User: What surface of the target does this binder cover? The target is the gamma-glutamylcyclotransferase AIG2-like domain-containing protein from Jiulongibacter sediminis, and the binder is a 63-residue minibinder.
Target sequence: MEYLFVYGTLMQKCTRNEWSAFLLKNARYLGEAKIRGDLYKVDYYPGLIKSENWVYGELFEIQDSSYIFHYLDQYEDYRPNDPENSLYTREKSEVWLTDNSVKSFSSWVYYYKKPFRQFEKYPKGRFIEE
Starting binder: MKVEVFRDEDGERLRIRADGREYDATPDPDDGFLPRDSPAEQAALAAGLDRKAILYLIMEAKQ

The two are predicted to dock like this:
């Protein structure tokens, strides 16, 4: 069983994005979740960087990971054979459900790979406030 | 510098306009993405967009 944590445009609450709809159709939404990190205002989409702060998003359970990542890696411009030139890379990290932080999940996560310090942070670690 | 993506007259194809030039921006029907290294992609990259920004404009135009 594989897991995917999303924090930006792939969240199910991003209702106008066909790729968030693709994820929701092909995976099971488990709930709101959090990860250690900082979230940067890259463009219309955010970038996740490893840090000791909190970033909030959504956790999904995935059965057919090779099918889903065939498309999502293209959406995130992750090139497994050339990670150094990718916009994001995908790796596993520890994630917690926000309403049950006792159990953690080893979850796939897309991390931003380009220079980021010129961008502002999301001060509350949330792409979508409210 | 402006980049626009819009539907053609018939609504069957998407066009991208960058720097006064226009290109076919219709996603590949098999995978749903703009073909890699296409003239449309290259023009948008030259105009300062990254690949996610290009895809966002395409998704907006499909709405």
């Amino acid at each position: 069983m594989e897991y995917l944590f999303v924090y930006g445009t792939l969240m199910q609450k991003c209702t106008r994005n066909e790729w968030s709809a693709f994820l929701l159709k092909n995976a099971r939404y488990l709930g709101e979740a959090k990860i250690r990190g900082d979230l940067y205002k890259v463009d219309y989409y955010p970038g996740l960087i490893k840090s000791e702060n909190w970033v909030y998003g959504e956790l999904f359970e995935i059965q057919d990971s090779s099918y889903i990542f065939h498309y999502l890696d293209q959406y995130e411009d992750y090139r497994p054979n050339d990670p150094e030139n990718s916009l994001y890379t995908r790796e596993k990290s520890e994630v917690w459900l926000t309403d049950n932080s006792v159990k953690s999940f080893s979850s796939w996560v897309y991390y931003y790979k380009k220079p980021f310090r010129q961008f502002e942070k999301y001060p509350k670690g949330r792409f979508i406030e409210e | 510098m402006k980049v626009e993506v819009f539907r053609d007259e018939d609504g069957e194809r998407l066009r991208i306009r960058a720097d006064g030039r226009e290109y076919d921006a219709t996603p590949d029907p098999d995978d749903g993405f703009l073909p890699r290294d296409s003239p449309a992609e290259q023009a948008a990259l030259a105009a300062g967009l990254d690949r996610k920004a290009i895809l966002y404009l395409i998704m907006e135009a499909k709405q």

Expert: It covers a patch rich in aromatic rings: W19, Y71 and Y75 on target helices, with Y44 and Y45 on a nearby loop. Charges surround them, with E18, E76 and D77 negative and R79 positive. The binder meets this patch with a loop carrying F33 and R36, and with a helix running from R51 past K62. Structures and binding effects alike are computed by a model, not measured, so whether any version really binds is unknown.

User: Is binding gained or reduced with G32P+R51W+A53Q?

Expert: In the starting design, G32 only grazes target W19, and A53 has slight contact with D43, Y44 and Y45. R51 forms a salt bridge with D77 but sits near the like-charged R79. Gained, the model predicts, so all three edits carry forward. P32 now rests on W19 and Y71, the W51 side chain hydrogen-bonds to the backbone of Q74 while still packing on D77, and Q53 hydrogen-bonds to D43. The likely reason is fuller contact from larger side chains, though the edits can't be ranked against each other.

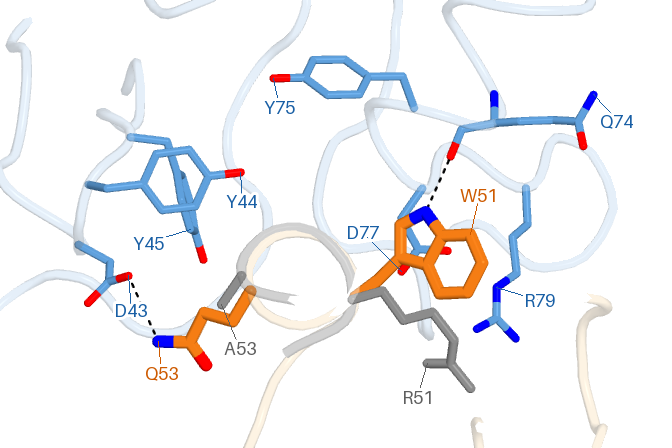
Close-up of R51W and A53Q, with old side chains gray, new ones orange, and target residues including D43, Q74 and D77 blue. Dashes in these pictures mark polar contacts in a single prediction; the discussion ignores those that don't recur across predictions.

User: Could you give me your best estimate of whether R36K+Q53E strengthens, weakens or preserves binding?

Expert: In the best design so far, R36 forms a salt bridge with target D77, and Q53 hydrogen-bonds to D43. Weakens, by this estimate, and by a large predicted margin. The model finds no reliable placement for this variant, so its new contacts can't be read. E53 would bring a negative charge to the negative D43, a plausible cause. R36K keeps its charge, so its share is unclear.

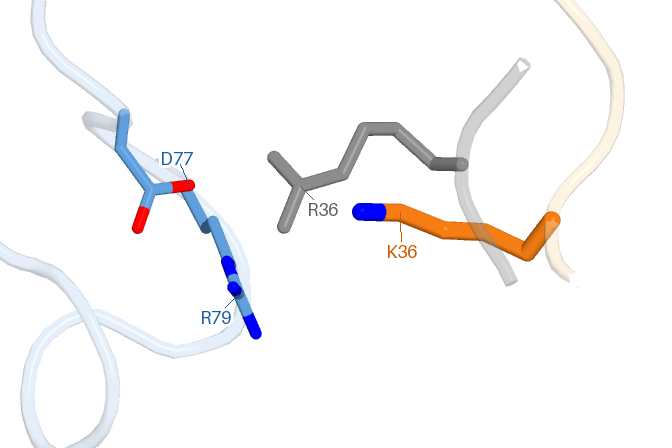
Close-up of R36K beside target residues D77 and R79.

User: Suppose F33M+W51I+Q53Y were present. Would this become a poorer binder?

Expert: F33 packs on target W19, Y71, Q74 and Y75; W51 holds the Q74 backbone and Q53 holds D43. Yes, a much poorer one is predicted. The pose is again uncertain, which leaves no contacts to compare. One inference is that the variant gives up two aromatic side chains, F33 and W51, on a surface full of rings.

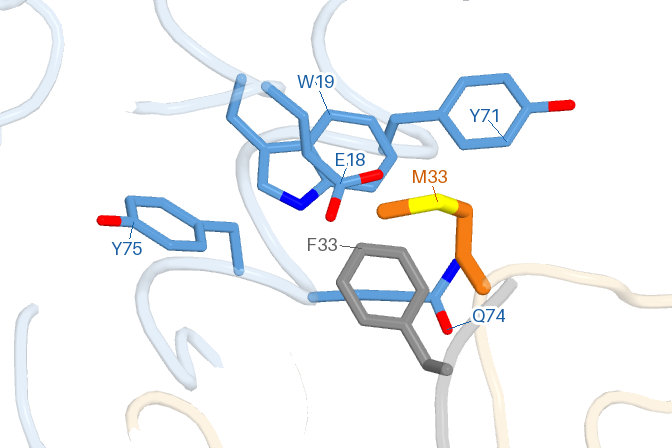
Close-up of F33M, laid onto the earlier design's pose, with target residues including W19, Y71 and Y75.

User: Is binding diminished in the W51R+Q53E+Y56V variant?

Expert: W51 and Q53 make the hydrogen bonds already described, and Y56 packs on target Y44. Yes, greatly diminished, according to the prediction. No dependable pose emerges. Q53E again puts like charge near D43, which may contribute, but the other two edits could matter as much.

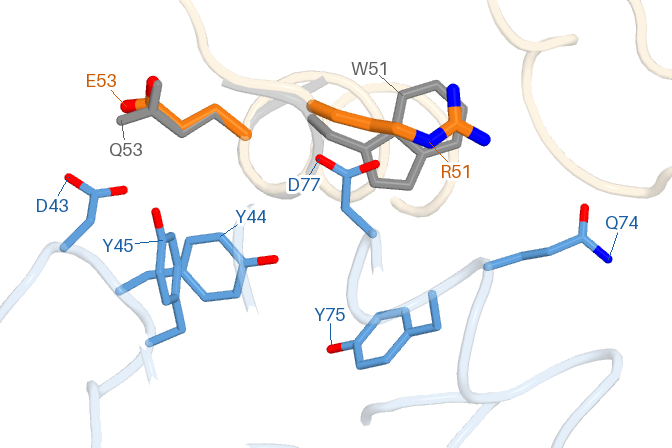
Close-up of W51R and Q53E, laid onto the earlier design's pose, with target residues including D43, Q74 and D77.

User: Does the F33E+R36S+Y56F variant lose affinity for the target?

Expert: The old residues are F33 against the W19 and Y75 region, R36 in its salt bridge with D77, and Y56 on Y44. Yes, a large loss of affinity is predicted. The model can't place the variant with confidence. Probably a charged glutamate suits the target's aromatic cluster poorly where phenylalanine had packed.

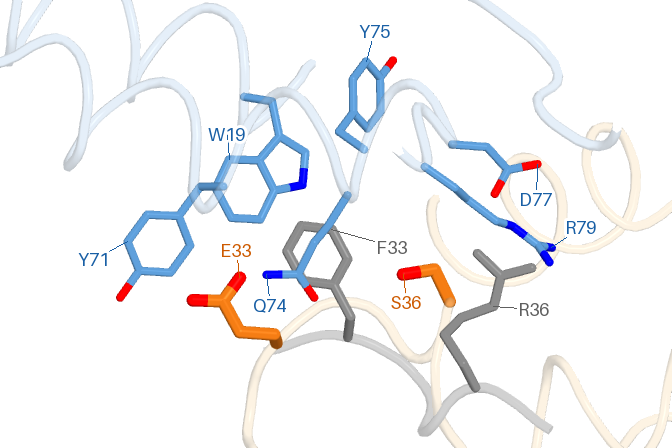
Close-up of F33E and R36S, laid onto the earlier design's pose, with target residues including W19, Y75 and D77.

User: Is binding gained or reduced with W51L+L55F+A61L?

Expert: W51 bonds to the Q74 backbone and packs on D77, L55 packs on target Y75, and A61 has no steady contact. Reduced, and heavily, in the model's prediction. Its modelled position is too uncertain to interpret. Leucine at 51 has no polar group to replace tryptophan's hydrogen bond, which may be part of the reason.

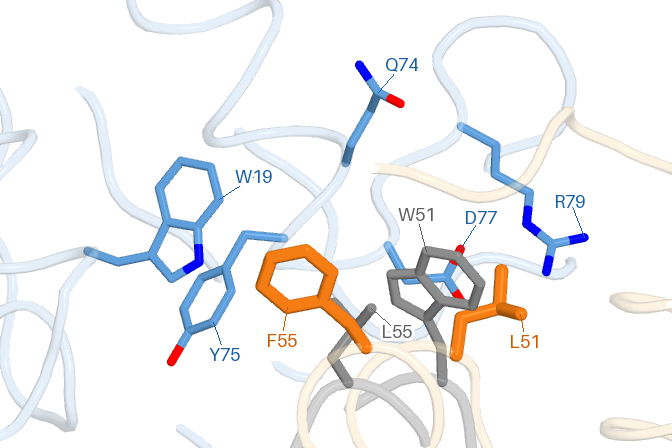
Close-up of W51L and L55F near target residues including W19, Q74, Y75 and D77.

User: What is your best estimate for L55F+M59E: does it strengthen, weaken or preserve binding?

Expert: L55 packs on target Y75, and M59 packs on E18. Weakens, by this estimate, with a large predicted drop. This time there is a pose to read. F55 touches both W19 and Y75, but E59 sits near the like-charged E18, and K62 loses its salt bridge with E18. Repulsion at E18 is the likelier problem, since F55 gains contact.

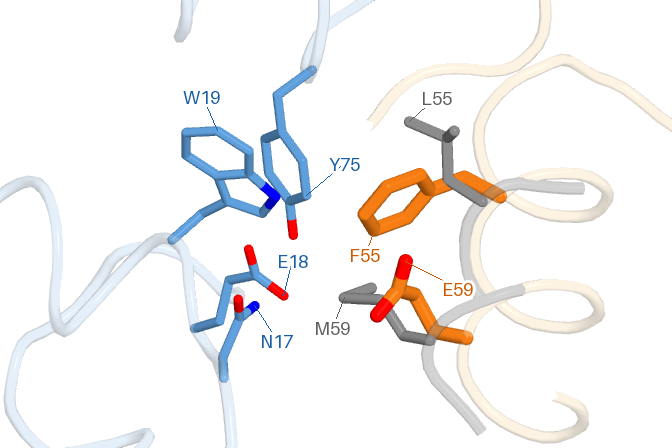
Close-up of L55F and M59E near target residues N17, E18, W19 and Y75.

User: Suppose D50Y+W51K+Y56D were present. Would the binder become a poorer one?

Expert: D50 hydrogen-bonds to target Y45 and packs on it, W51 holds the Q74 backbone, and Y56 lies on Y44. Yes, much poorer, as predicted. Y50 now packs on D77, L87 and K114, K51 bonds to Q74, and D56 bonds to W19, Y44 and Y75. Meanwhile F33 loses Q74 and Y75, and R36 loses its salt bridge with D77. Those losses may outweigh the new polar contacts.

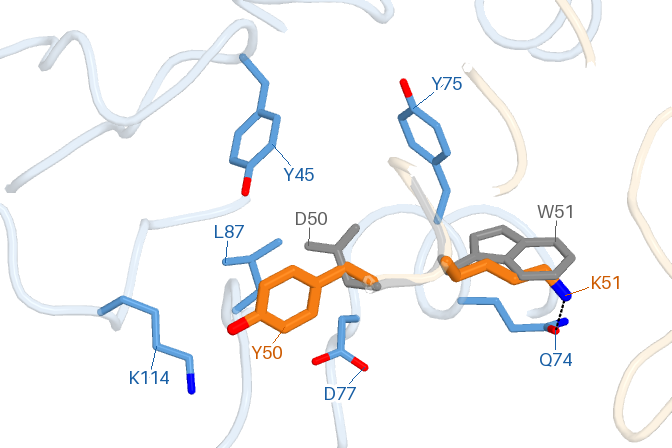
Close-up of D50Y and W51K, with the old binder laid onto the new pose and target residues including Y45, Q74, D77 and K114.

User: Is binding diminished in the D50I+W51L+M59K variant?

Expert: D50 bonds to Y45, W51 to the Q74 backbone, and M59 packs on E18, all target residues. Yes, it is strongly diminished in the prediction. The variant's placement isn't trustworthy. Isoleucine and leucine can't make the side-chain hydrogen bonds they replace, a reasonable partial explanation. K59 would carry a charge opposite to E18's, so simple charge doesn't explain a penalty there.

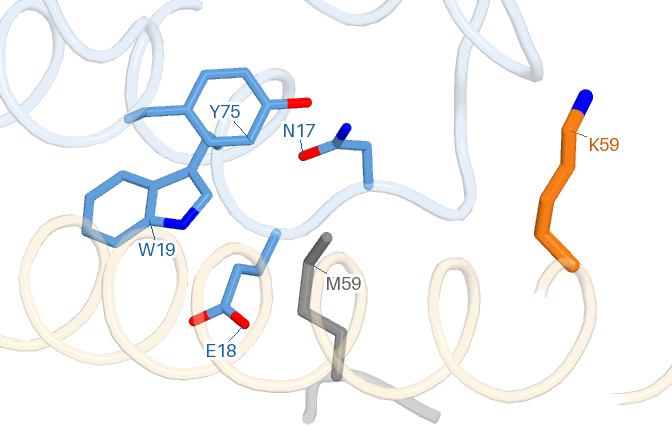
Close-up of M59K, laid onto the earlier design's pose, with target residues N17, E18, W19 and Y75.

User: Does K52F+Y56F+Q63D lose affinity for the target?

Expert: K52 does a lot: its backbone hydrogen-bonds to target Y44, its side chain forms a salt bridge with E76, and it packs on Y44, Y45, Y75 and L87. Y56 packs on Y44, while Q63 has no steady contact. Yes, affinity is predicted to fall sharply. No clear pose results. Phenylalanine at 52 can't form the salt bridge with E76, a likely contributor.

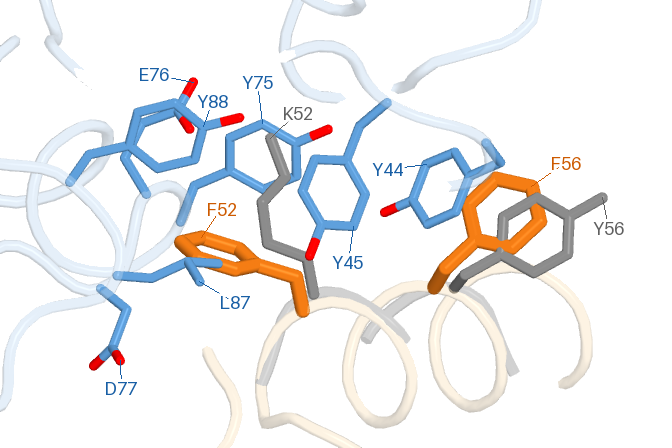
Close-up of K52F and Y56F, laid onto the earlier design's pose, with target residues including Y44, Y75, E76 and L87.

User: Is binding gained or reduced with D50W+L55M+Y56F?

Expert: D50 bonds to target Y45, L55 packs on Y75, and Y56 packs on Y44. Reduced, by a wide predicted margin. The model doesn't commit to a pose. Tryptophan is far bulkier than the aspartate it replaces beside Y45, so crowding is possible, but the three edits can't be separated.

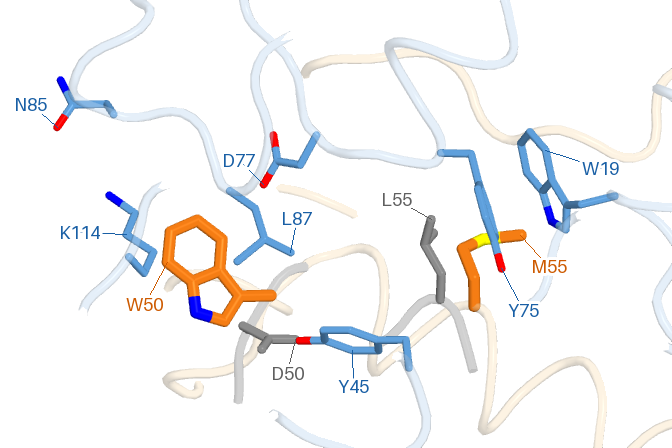
Close-up of D50W and L55M near target residues including Y45, Y75, L87 and K114.

User: Would you estimate that R36H+E41D+L55A strengthens, weakens or preserves binding?

Expert: R36 forms the salt bridge with target D77, E41 grazes R79, and L55 packs on Y75. Weakens, by this estimate, and the predicted loss is large. H36 and D41 hold no steady contacts, though A55 still touches Y75. P32 lets go of W19 and Y71, while L34 picks up Y71 and Q74. Losing the bridge between R36 and D77 is a likely factor.

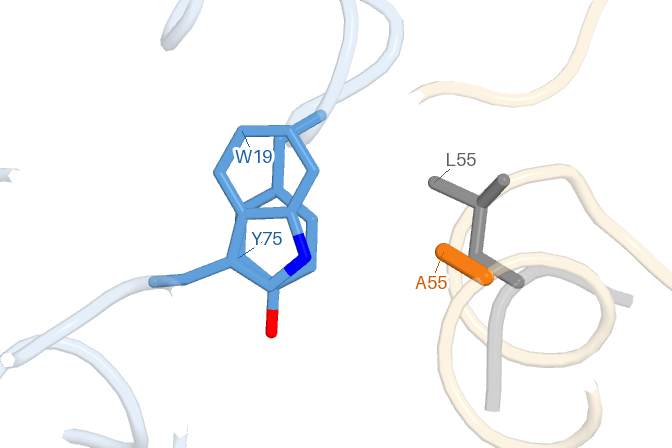
Close-up of L55A near target residues W19 and Y75.

User: Suppose D31E+I58V were present. Would this become a poorer binder?

Expert: D31 only grazes target Q74, and I58 has no steady contact. No, a better one is predicted, so both edits join the best design so far. Neither new residue makes a steady contact of its own. The visible change is at the unedited E41, which now forms a salt bridge with target R79. How the edits bring that about isn't clear from the contacts.

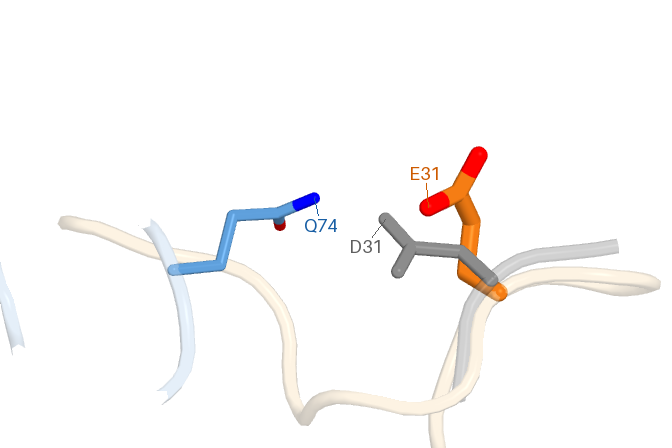
Close-up of D31E near target residue Q74.

User: Is binding diminished in the A18V+L55I+E60R variant?

Expert: L55 packs on target Y75; A18 and E60 touch nothing steadily. No, it is predicted to be essentially undiminished, and the best design so far stays as it was. I55 packs on Y75 as leucine did, V18 and R60 remain without steady contacts, and K52 also reaches Y88. Leucine and isoleucine are similar in size and both greasy, which fits the small effect.

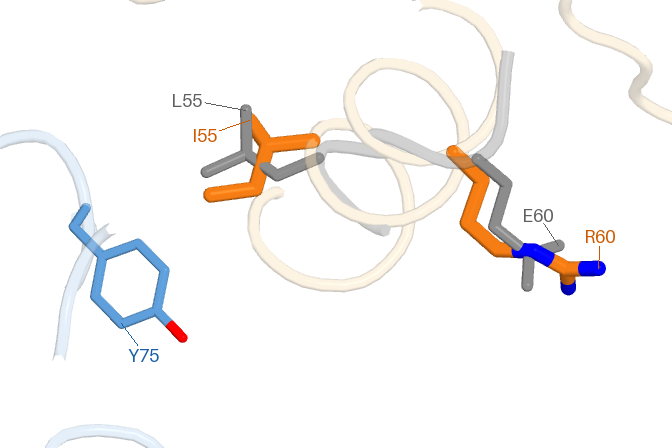
Close-up of L55I and E60R near target residue Y75.

User: Does the F33V+R36M+D50R variant lose affinity?

Expert: F33 packs on target W19, Q74 and Y75, R36 pairs with D77, and D50 bonds to Y45. Yes, much affinity is lost in the prediction. The resulting pose can't be relied on. Methionine has no charge to pair with D77, which probably accounts for some of the loss.

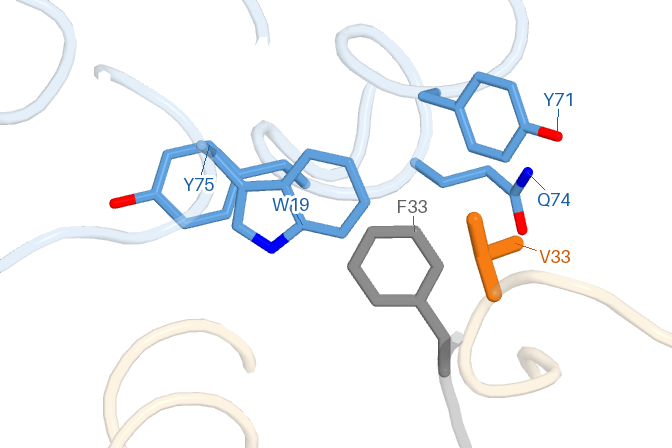
Close-up of F33V, laid onto the earlier design's pose, with target residues W19, Y71, Q74 and Y75.

User: Is binding gained or reduced with P29E+L55I+K62L?

Expert: P29 and K62 have no steady contacts, and L55 packs on target Y75. Gained, by prediction, and all three edits are kept. The backbone of E29 now hydrogen-bonds to Y71. Its unedited neighbor D30 bonds to H70 and Q74 through its backbone, and to H70 through its side chain too. I55 stays on Y75, and L62 touches nothing steadily. Replacing a rigid proline may let the loop settle against the target.

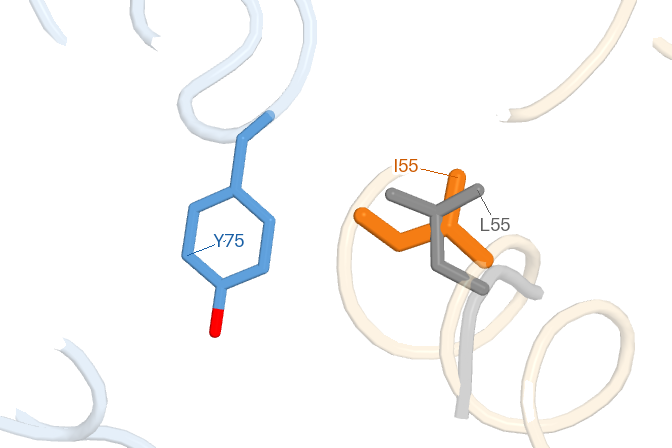
Close-up of L55I near target residue Y75.

User: What about D30P+E31L+F33M: does it strengthen, weaken or preserve binding?

Expert: D30 makes the hydrogen bonds to H70 and Q74, E31 grazes Q74, and F33 packs on W19, Q74 and Y75 of the target. Weakens, by this estimate, with a large predicted loss. L31 gains packing on E18, W19, F22 and Y71, but P30 touches nothing steadily and M33 loses Y75. E29's bond to Y71 and D37's salt bridge with R79 also go. The lost polar contacts probably cost more than the greasy ones return.

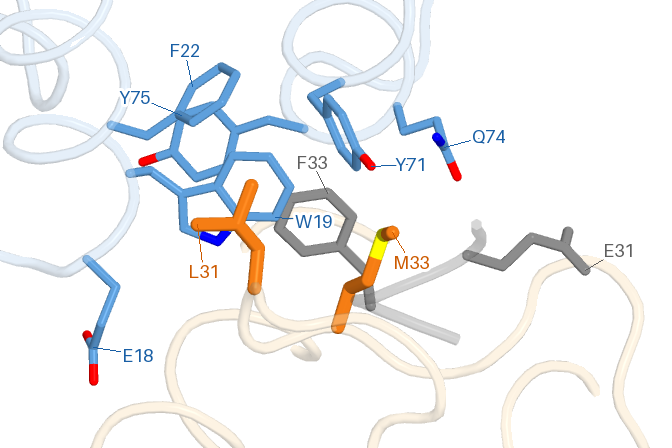
Close-up of E31L and F33M near target residues including E18, W19, F22 and Y75.

User: Suppose R36W+E41D+K52Y were present. Would the binder be poorer?

Expert: R36 pairs with target D77, E41 with R79, and K52 with E76. Yes, far poorer, the model predicts. It gives no firm pose. Tryptophan and tyrosine lack the positive charges of R36 and K52, which face acids on the target, so lost charge pairing is a fair inference.

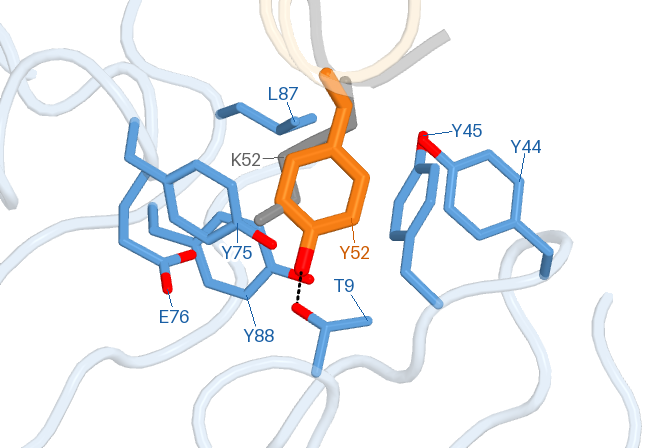
Close-up of K52Y near target residues including Y44, Y45, Y75 and E76.

User: Is binding diminished in the E41D+Y56L variant?

Expert: E41 forms its salt bridge with target R79, and Y56 packs on Y44. Yes, severely diminished, in the model's view. The contacts can't be read with confidence. Leucine lacks the ring that tyrosine sets against Y44, and aspartate is shorter than glutamate, so either edit could be responsible.

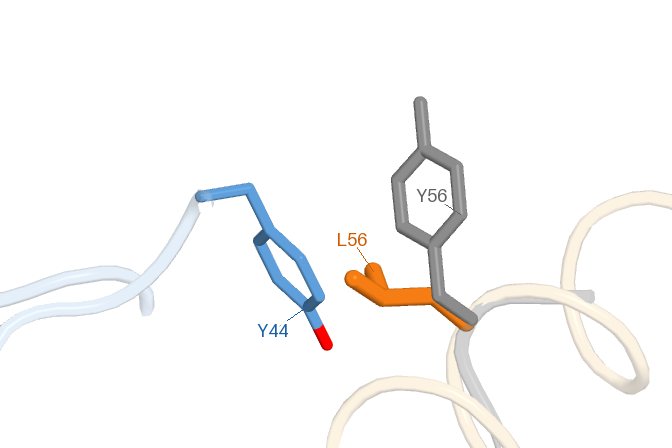
Close-up of Y56L, laid onto the earlier design's pose, with target residue Y44.

User: Which design comes out on top overall?

Expert: The one carrying G32P+R51W+A53Q, then D31E+I58V, then P29E+L55I+K62L. It is predicted to be far better than the starting design.
Final binder: MKVEVFRDEDGERLRIRADGREYDATPDEDEPFLPRDSPAEQAALAAGLDWKQIIYLVMEALQ

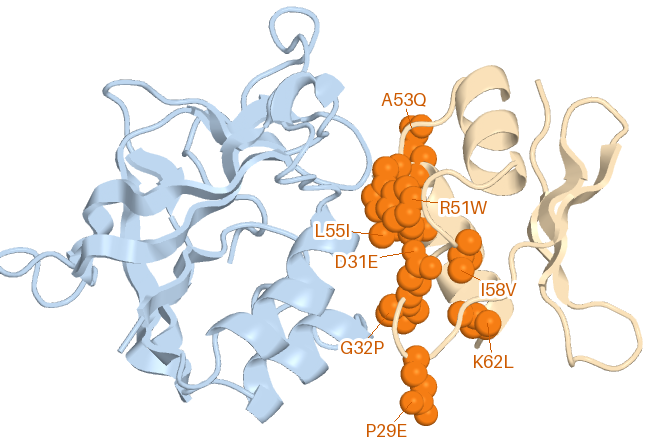
The whole final complex, with the target pale blue, the binder pale orange, and side chains that differ from the start shown as orange spheres.

User: So what does this target want from a binder?

Expert: The predictions favor aromatic side chains at 33 and 51: F33 on the target's W19 and Y75, and W51 on D77 and the Q74 backbone. They favor charges matched to their partners: R36 to D77, K52 to E76, and E41 to R79. Smaller polar contacts complete the helix's start, with D50 at Y45 and Q53 at D43, while Y56 covers Y44. Position 55 wants a mid-sized greasy residue against Y75, and leucine and isoleucine look interchangeable there. In the loop, E29 and D30 add hydrogen bonds to Y71, H70 and Q74, and P32 packs on W19 and Y71.

What to avoid is less certain, because edits always came in groups. Every variant that changed F33, R36, D50, K52 or Y56 was predicted far worse, as was every one that replaced W51 or Q53 once they were in place. Even the mild swaps R36K, E41D and Y56F appeared only in such variants. Negative charge near D43 or E18 looks especially risky. Positions without steady contacts, such as 58 and 62, accepted changes within variants predicted to improve, so they seem the more forgiving places to edit.